The target is a cupin domain-containing protein from Pseudomonas aeruginosa.

Target sequence: FSTACYMVSMDDASEEFPTFAHPGTEFLHLLEGELIYRHGNQLYPMQAGDSLTFDGEVPHGPEKLVKVPIRLLSIMNYGAD

Starting nanobody, numbered sequentially along the chain: QVQLQESGGGLVQAGGSLRLSCAASGTSLIIVGAGWYRQAPGKERELVAGIFNEDYTNYADSVKGRFTISRDNAKNTVYLQMNSLKPEDTAVYYCAVLATPRWSSGDLRLYWGQGTQVTVSS

Folding the sequences together gives this model.
Amino acid sequence: FSTACYMVSMDDASEEFPTFAHPGTEFLHLLEGELIYRHGNQLYPMQAGDSLTFDGEVPHGPEKLVKVPIRLLSIMNYGAD
Amino acid sequence: QVQLQESGGGLVQAGGSLRLSCAASGTSLIIVGAGWYRQAPGKERELVAGIFNEDYTNYADSVKGRFTISRDNAKNTVYLQMNSLKPEDTAVYYCAVLATPRWSSGDLRLYWGQGTQVTVSS
């Protein structure tokens, strides 16, 4: 399997962020800011220190940036061989 | 500065084909994921096709079987092959790329293109 780790930065509350889907599991940890995160039809408010883990194949992404700057740690685990 | 340049739009008769290209310039990007989105007048922007890594693709139901997304890593370019076009496909098409700069490989950012018009006449 493979693991990818990224820091996602969003500095403007009006940034438009598309929904994504990918194989594997994703772990998010919010380091700075506040946002509402969409996973499928569910909305999850997040503030600094909050984490989510979810199925990446379900469409997901930021729904609303509540307080910028956003610094979001993203860890993706692929079920690759 | 990173810039995305869409090309390949235009006017085409129903049933025809177009191939959209989205090239990253300003260099030194590693593309992790990309997508094509479209917005018709008076409508919200919608996902048309997405590609994550090299081979995971997804499509809107309205375009499945007609559109194909692909990428060429050597050219840092993302493509959308559009076949069997319908008047309902008329929209501005936008490329979005999720990428990391080579000099800062842990920093993932979203880039949008300026859009290219696709018009399908009946």
């Amino acid at each position: 399997f493979s693991t990818a780790c990224y820091m996602v930065s969003m500095d403007d509350a009006s940034e438009e962020f598309p929904t994504f889907a990918h194989p594997g599991t994703e772990f998010l940890h919010l380091l700075e800011g506040e946002l509402i995160y969409r996973h499928g039809n569910q909305l999850y408010p997040m503030q600094a220190g909050d984490s989510l883990t979810f199925d990446g194949e379900v469409p997901h992404g930021p729904e609303k940036l509540v307080k910028v700057p956003i610094r979001l740690l993203s860890i993706m685990n692929y079920g690759a061989d | 500065q990173v810039q995305l340049q869409e090309s390949g739009g235009g006017l085409v008769q129903a049933g025809g084909s177009l191939r959209l290209s989205c090239a990253a310039s300003g260099t030194s990007l590693i593309i992790v994921g990309a997508g094509w989105y479209r917005q018709a007048p008076g409508k919200e922007r919608e996902l048309v096709a997405g590609i994550f890594n090299e081979d995971y693709t997804n499509y809107a139901d309205s375009v499945k079987g007609r559109f194909t997304i692909s990428r060429d890593n050597a050219k840092n370019t993302v493509y959308l092959q559009m076949n069997s076009l319908k008047p309902e496909d008329t929209a501005v098409y936008y490329c979005a790329v999720l990428a990391t700069p080579r000099w800062s490989s842990g920093d993932l950012r979203l880039y949008w293109g300026q859009g290219t018009q696709v018009t399908v006449s009946s």

All structures and outcomes here come from computational prediction, so real binding may differ.

## Trial 1: Four CDR3 swaps

Is L98F+S105Y+G106D+L108D predicted to gain affinity? The binder's Leu98 rests on target Phe20, and Ser105 grazes target Tyr6. Gly106 and Leu108 make backbone hydrogen bonds with target Met7, while Leu108 also covers target Tyr6 and Val8.

No, predicted affinity falls, and no reliable pose emerges. Putting charge against a hydrophobic strand may be one cause.

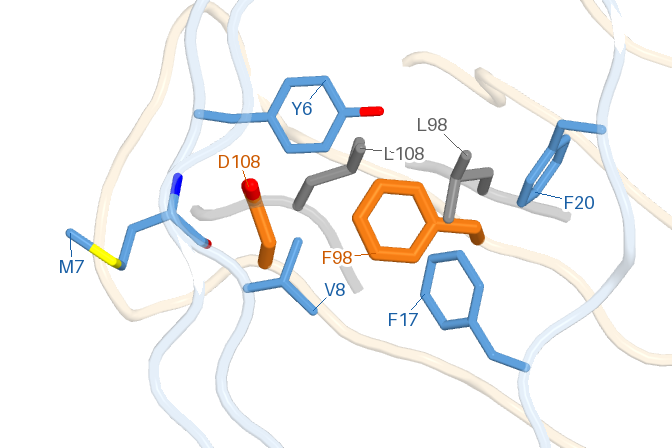
L108D and L98F near target Tyr6, Val8 and Phe20, with old side chains gray, new ones orange and target residues blue. Here and below, any dashes link polar atoms that lie close in one sampled model; the description keeps to bonds found in a majority of the models.

## Trial 2: CDR1 and CDR2

Would V32I+G33H+Y56F be expected to raise or lower binding? Val32 touches target Tyr6, Gly33 has no steady partner, and Tyr56 lies on target His22 and Pro23.

Raise it greatly, most likely, and this becomes the template. Ile32 keeps its partner, His33 reaches target Phe20, His22 and Met76, and Phe56 adds target Ala21 and Glu57. Filling empty space with a ring plausibly helps, though the swaps share the credit.

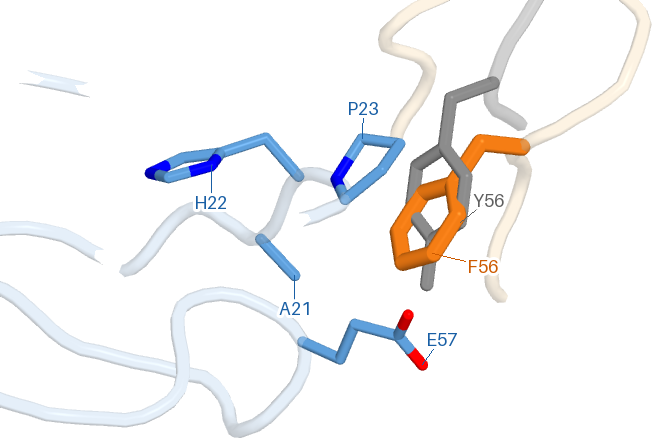
Y56F beside target Ala21, His22, Pro23 and Glu57.

## Trial 3: Positions 35, 97 and 108

Does G35S+V97A+L108G leave predicted binding better or worse? Gly35 and Val97 only brush target Phe20, while Leu108 covers target Tyr6 and Val8.

Worse, by prediction. Ser35 grazes target Pro18 and Ala97 loses touch. Gly108 hydrogen-bonds to the backbone of target Met7 and Ser9, but that may not repay the lost leucine packing.

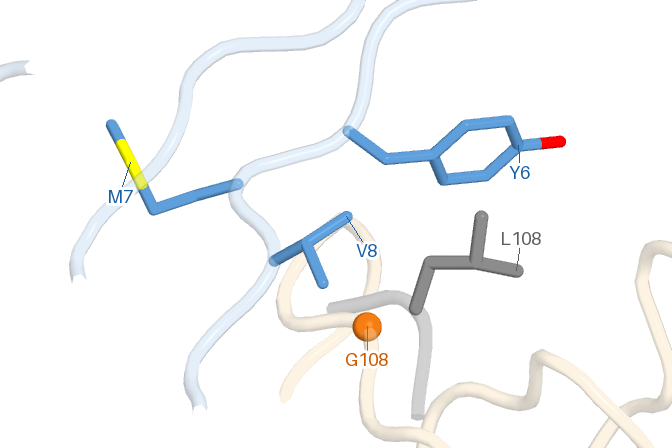
L108G beside target Tyr6, Met7 and Val8.

## Trial 4: CDR2 and CDR3

True or false: F52V+F56V+L98T+G106S weakens predicted binding? Phe52 and Phe56 flank target His22 and Pro23, Leu98 meets target Phe17 and Phe20, and Gly106 bonds to target Met7.

True, predicted binding is far weaker, with no dependable pose. Shrinking three hydrophobic side chains probably removes too much packing.

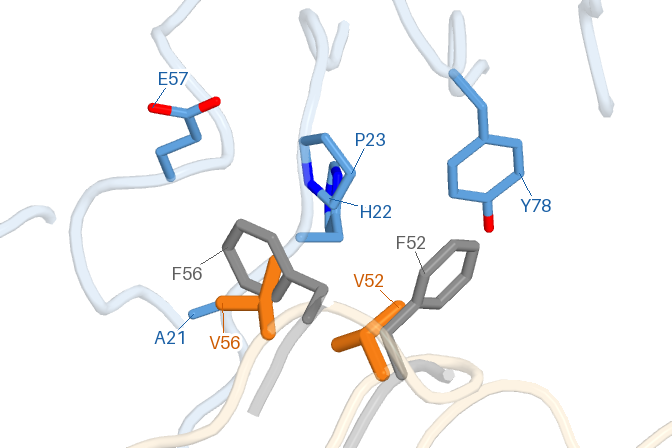
F52V and F56V near target His22, Pro23 and Tyr78.

## Trial 5: Position 96

Which is predicted to bind more tightly, the template or its A96V variant? Ala96 sits just within reach of target Pro18 and Phe20.

The template is. Val96 does settle against target Pro18, so contacts don't explain the loss; a branched side chain may crowd this spot.

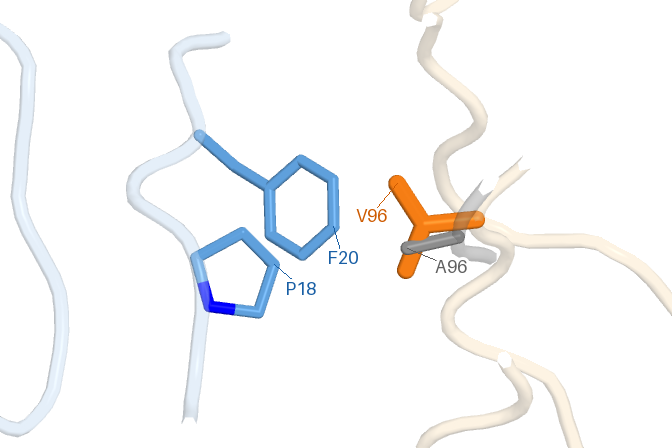
A96V beside target Pro18 and Phe20.

## Trial 6: Positions 54, 58 and 106

What's the likely effect of E54N+N58H+G106N? Glu54 and Asn58 have no steady partners, and Gly106 bonds to the backbone of target Met7.

Likely a loss in predicted binding. Asn54 stays free, His58 meets target Ala21, and Asn106 adds contacts with target Cys5 and Tyr6. However, the binder's Phe56 leaves target Ala21, His22 and Glu57, which may outweigh those gains.

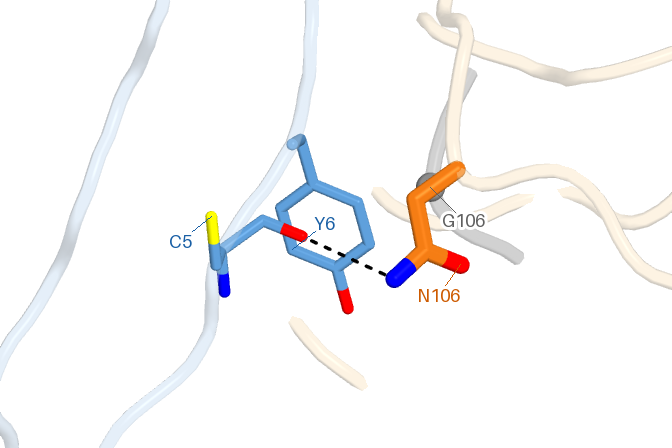
G106N beside target Cys5 and Tyr6.

## Trial 7: Rearranging the rings

Is H33N+G35Y+F52N+F56M expected to improve affinity? His33 contacts target Phe20, His22 and Met76, Gly35 skims target Phe20, and Phe52 and Phe56 share target His22 and Pro23.

No, predicted affinity drops sharply, and the pose shifts. Tyr35 finds target Phe20, and Asn52 and Met56 find target Tyr78, but none of the new side chains holds target His22. One new ring apparently cannot replace three.

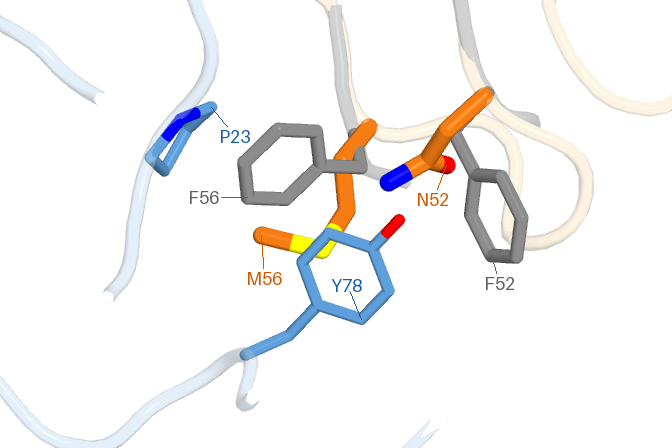
F56M and F52N near target Pro23 and Tyr78, with the old binder laid onto the new pose.

## Trial 8: A hydroxyl at 56

Would F56Y be expected to raise or lower binding? Phe56 touches target Ala21, His22, Pro23 and Glu57.

Lower it, most likely. Tyr56 keeps only target His22 and Pro23. The hydroxyl seems to suit this site poorly, suggesting that Y56F contributed in trial 2.

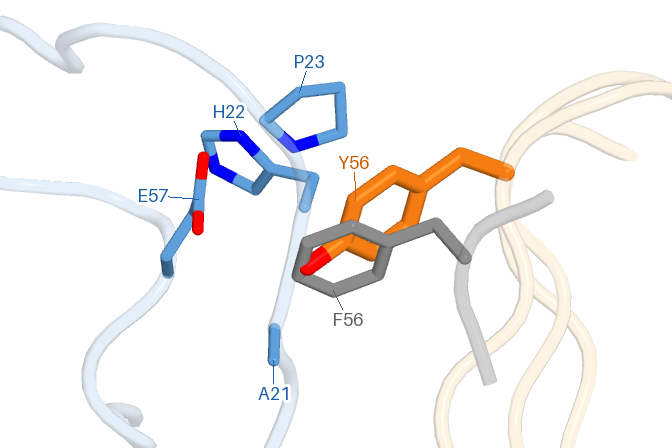
F56Y beside target Ala21, His22, Pro23 and Glu57.

## Trial 9: Position 58

With N58H alone, is predicted binding better or worse than the template's? Asn58, in CDR2, has no lasting contact with the target.

Worse, in the prediction. His58 reaches target Ala21, and the binder's Asn53 gains a hydrogen bond to target Tyr78. These contacts leave the decline unexplained.

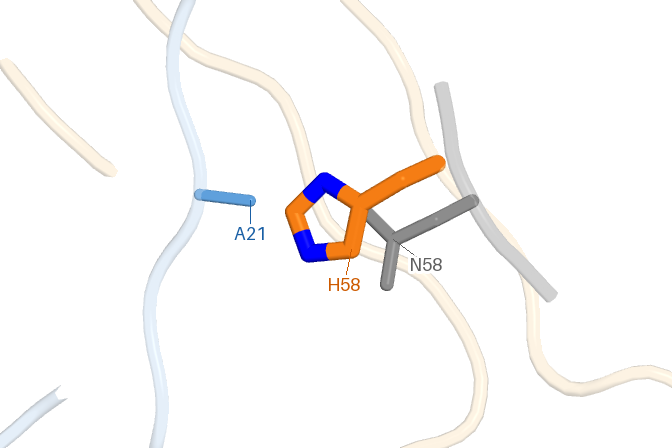
N58H beside target Ala21.

## Trial 10: Positions 52, 98, 105 and 108

True or false: F52I+L98W+S105D+L108P is predicted to make a weaker binder? Phe52 contacts target His22, Pro23 and Tyr78, and Leu98 meets target Phe17 and Phe20. Ser105 grazes target Tyr6, and Leu108 pairs with the backbone of target Met7.

True, it is predicted to be much weaker, and its pose is uncertain. Proline cannot donate a backbone hydrogen bond, so it may disrupt that pairing, though any of the swaps could contribute.

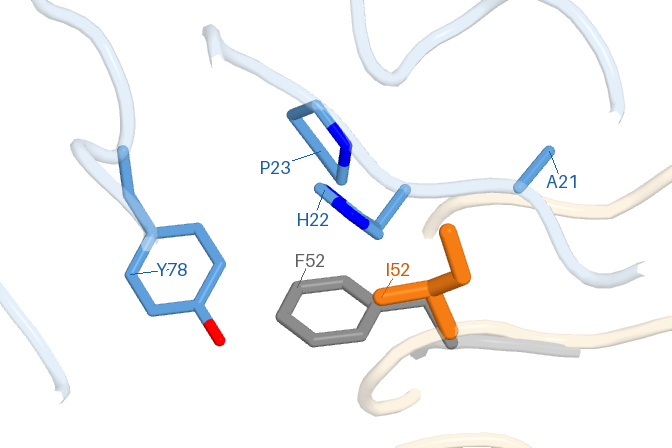
F52I near target His22, Pro23 and Tyr78, with the variant laid onto the template's pose.

## Trial 11: Positions 35, 56, 106 and 110

Which has the tighter modelled binding, G35D+F56M+G106V+L110D or the template? Gly35 skims target Phe20, Phe56 covers the target's Pro23 loop, Gly106 bonds to target Met7, and Leu110 lies on target Glu15, Phe17 and Pro18.

The template, by a wide predicted margin. The variant has no convincing pose, perhaps because two aspartates face a largely hydrophobic loop with acidic neighbors.

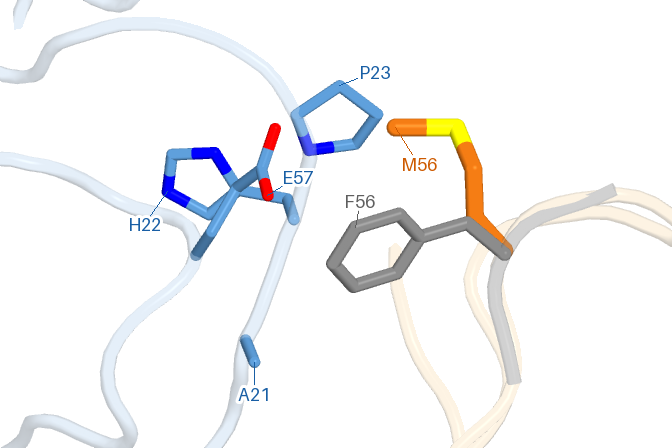
F56M near target His22 and Pro23, with the variant laid onto the template's pose.

## Trial 12: Position 52

What's the likely effect of F52L? Phe52 sits against target His22, Pro23 and Tyr78.

Likely a large loss in computed binding. Leu52 trades target Pro23 for Met76, and the binder's Phe56 slips off target Ala21, His22 and Glu57. Hydrophobicity alone seems insufficient; the flat ring may also position its neighbor.

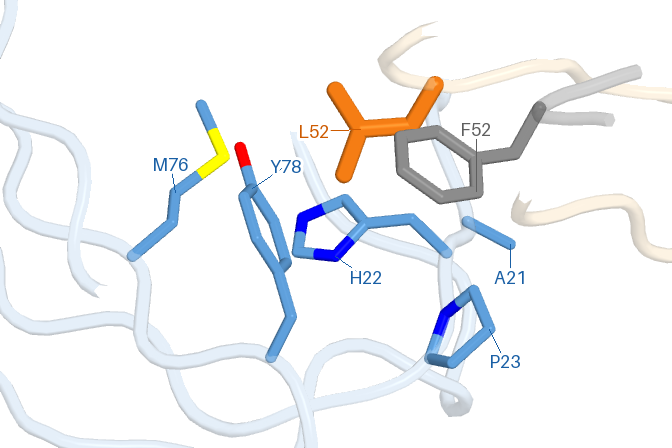
F52L among target His22, Pro23, Met76 and Tyr78.

## Trial 13: Changing the charges

Is I32E+D107K+L108G expected to gain affinity? Ile32 and Leu108 both lean on target Tyr6, while Asp107 lightly touches target Met7 and Ser9.

No, predicted affinity falls steeply, and no clear pose forms. Taking two hydrophobic partners from target Tyr6 is a plausible cause.

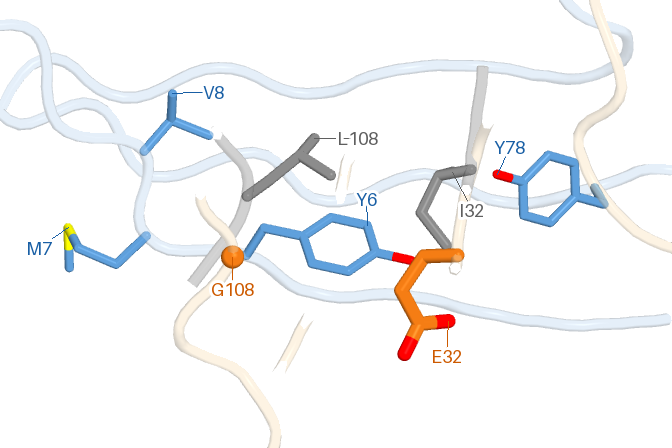
L108G and I32E near target Tyr6, Met7 and Val8.

## Trial 14: Moving the glycines

Would A34G+W103G+S105G+G106N be expected to raise or lower binding? Ala34 brushes target Phe20, Trp103 has no steady partner, Ser105 grazes target Tyr6, and Gly106 bonds to target Met7.

Lower it, most likely. Asn106 again reaches target Cys5 and Tyr6, but the binder's His33 leaves target His22, and Phe52 leaves target Pro23 and Tyr78. The three new glycines have no firm contacts and may loosen the loops.

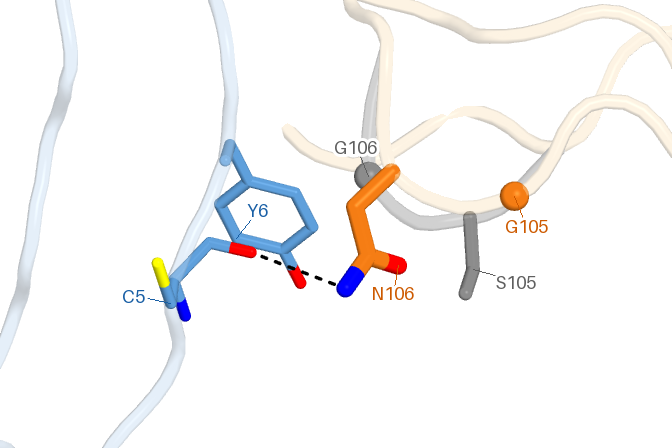
G106N and S105G near target Cys5 and Tyr6.

## Trial 15: Position 110

Does L110A leave predicted binding better or worse? Leu110, in CDR3, rests on target Glu15, Phe17 and Pro18.

Better, by prediction, so this becomes the template. Ala110 keeps target Phe17 and Pro18, and the binder's Ala96 and Leu98 now also press on that proline. Less bulk probably lets the target loop sit closer.

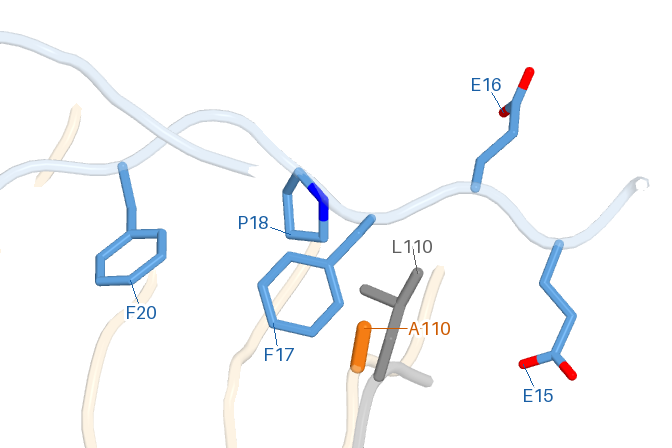
L110A beside target Glu15, Phe17 and Pro18.

## Trial 16: Positions 52, 98 and 107

True or false: F52A+L98F+D107Y weakens modelled binding? Phe52 contacts target His22, Pro23 and Tyr78, Leu98 meets target Phe17, Pro18 and Phe20, and Asp107 grazes target Met7.

True, predicted binding weakens greatly. Phe98 reaches target Val8, and Tyr107 spreads over target Met7 to Ser9 and hydrogen-bonds to target Arg71. Yet Ala52 retains only target His22, and trial 12 suggests that losing this ring is costly.

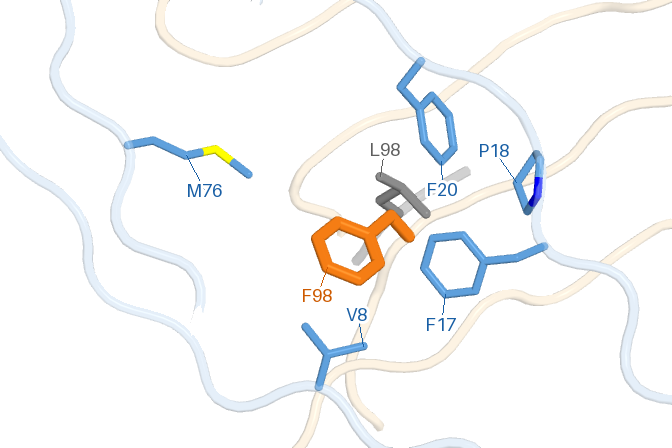
L98F among target Val8, Phe17, Pro18 and Phe20.

## Trial 17: Positions 32, 52 and 56

Which is expected to bind more tightly, the template or I32H+F52W+F56L? Ile32 touches target Tyr6, while Phe52 and Phe56 flank target His22 and Pro23.

The template is. His32 keeps target Tyr6, Trp52 meets target Phe20, His22 and Met76, and Leu56 moves toward target Tyr78. The binder's His33 loses target Phe20, perhaps displaced by the larger ring at 52.

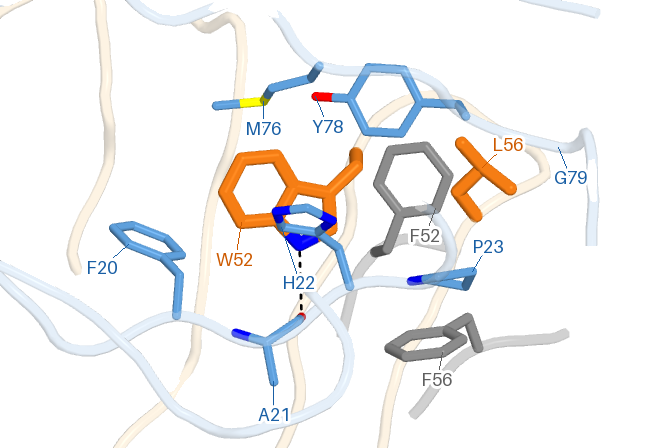
F52W and F56L among target Phe20, His22, Pro23, Met76 and Tyr78.

## Trial 18: Positions 55, 58, 103 and 106

What's the likely effect of D55G+N58H+W103A+G106N? Asp55 and Trp103 lack steady partners, Asn58 brushes target Ala21, and Gly106 bonds to the backbone of target Met7.

Likely a gain in predicted binding, and all four swaps are kept. His58 settles on target Ala21, while Asn106 only grazes target Met7. Elsewhere, the binder's His33, Tyr37 and Leu47 gain target Tyr6, Thr19 and Phe20, respectively, though Phe52 leaves target Pro23 and Tyr78. N58H lost ground alone on an earlier template, so context seems to matter. Gly55 and Ala103 have no firm contacts but may reshape their loops.

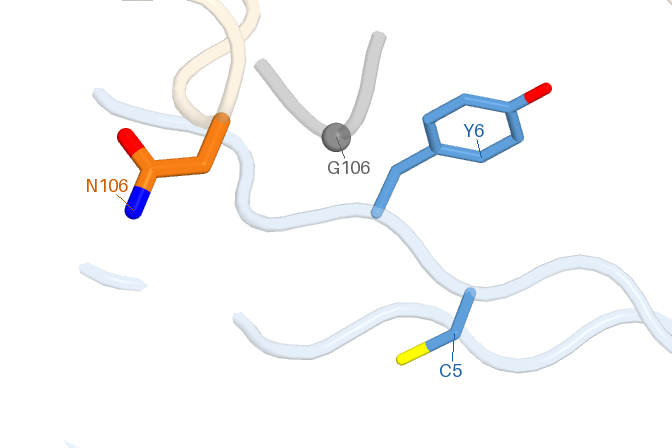
G106N near target Cys5 and Tyr6.

## What the target wants

The best design carries V32I+G33H+D55G+Y56F+N58H+W103A+G106N+L110A and is predicted to bind far better than the start, with a confidently modelled interface.

Final sequence: QVQLQESGGGLVQAGGSLRLSCAASGTSLIIIHAGWYRQAPGKERELVAGIFNEGFTHYADSVKGRFTISRDNAKNTVYLQMNSLKPEDTAVYYCAVLATPRASSNDLRAYWGQGTQVTVSS

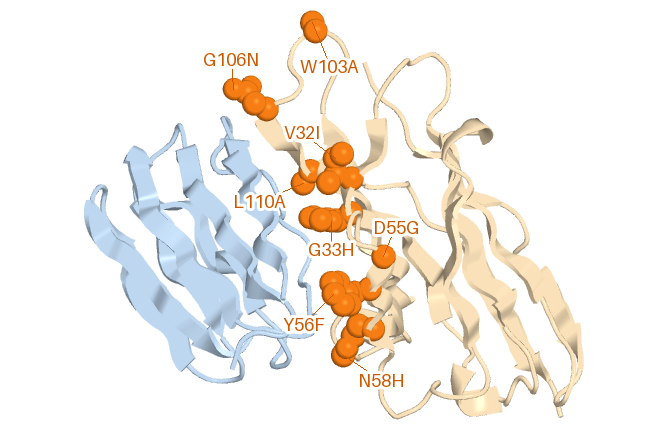
The final complex, with the target pale blue, the binder pale orange and side chains that differ from the start as orange spheres.

The predictions favor phenylalanines at binder positions 52 and 56, against the target's Phe20 to Pro23 stretch and Tyr78. Nearby, the binder's His33 spans target Tyr6, Phe20 and Met76. Hydrophobic Ile32 and Leu108 cover target Tyr6, and Leu108 pairs through its backbone with target Met7 and Ser9. Around target Phe17 and Pro18, small alanines at 96 and 110 fare best, alongside Leu98.

Polar contacts complete the modelled interface, though no trial isolates them. The binder's Arg45 and Arg109 form salt bridges with target Glu16 and Asp11, and its Glu54 hydrogen-bonds to target Tyr6 and Tyr78.

The predictions argue against losing the ring at 52, adding a hydroxyl at 56, or adding bulk at 96 or 110. Combinations that strip Leu108 or put acids on hydrophobic patches also fare poorly, and extra contacts alone do not guarantee better predicted binding.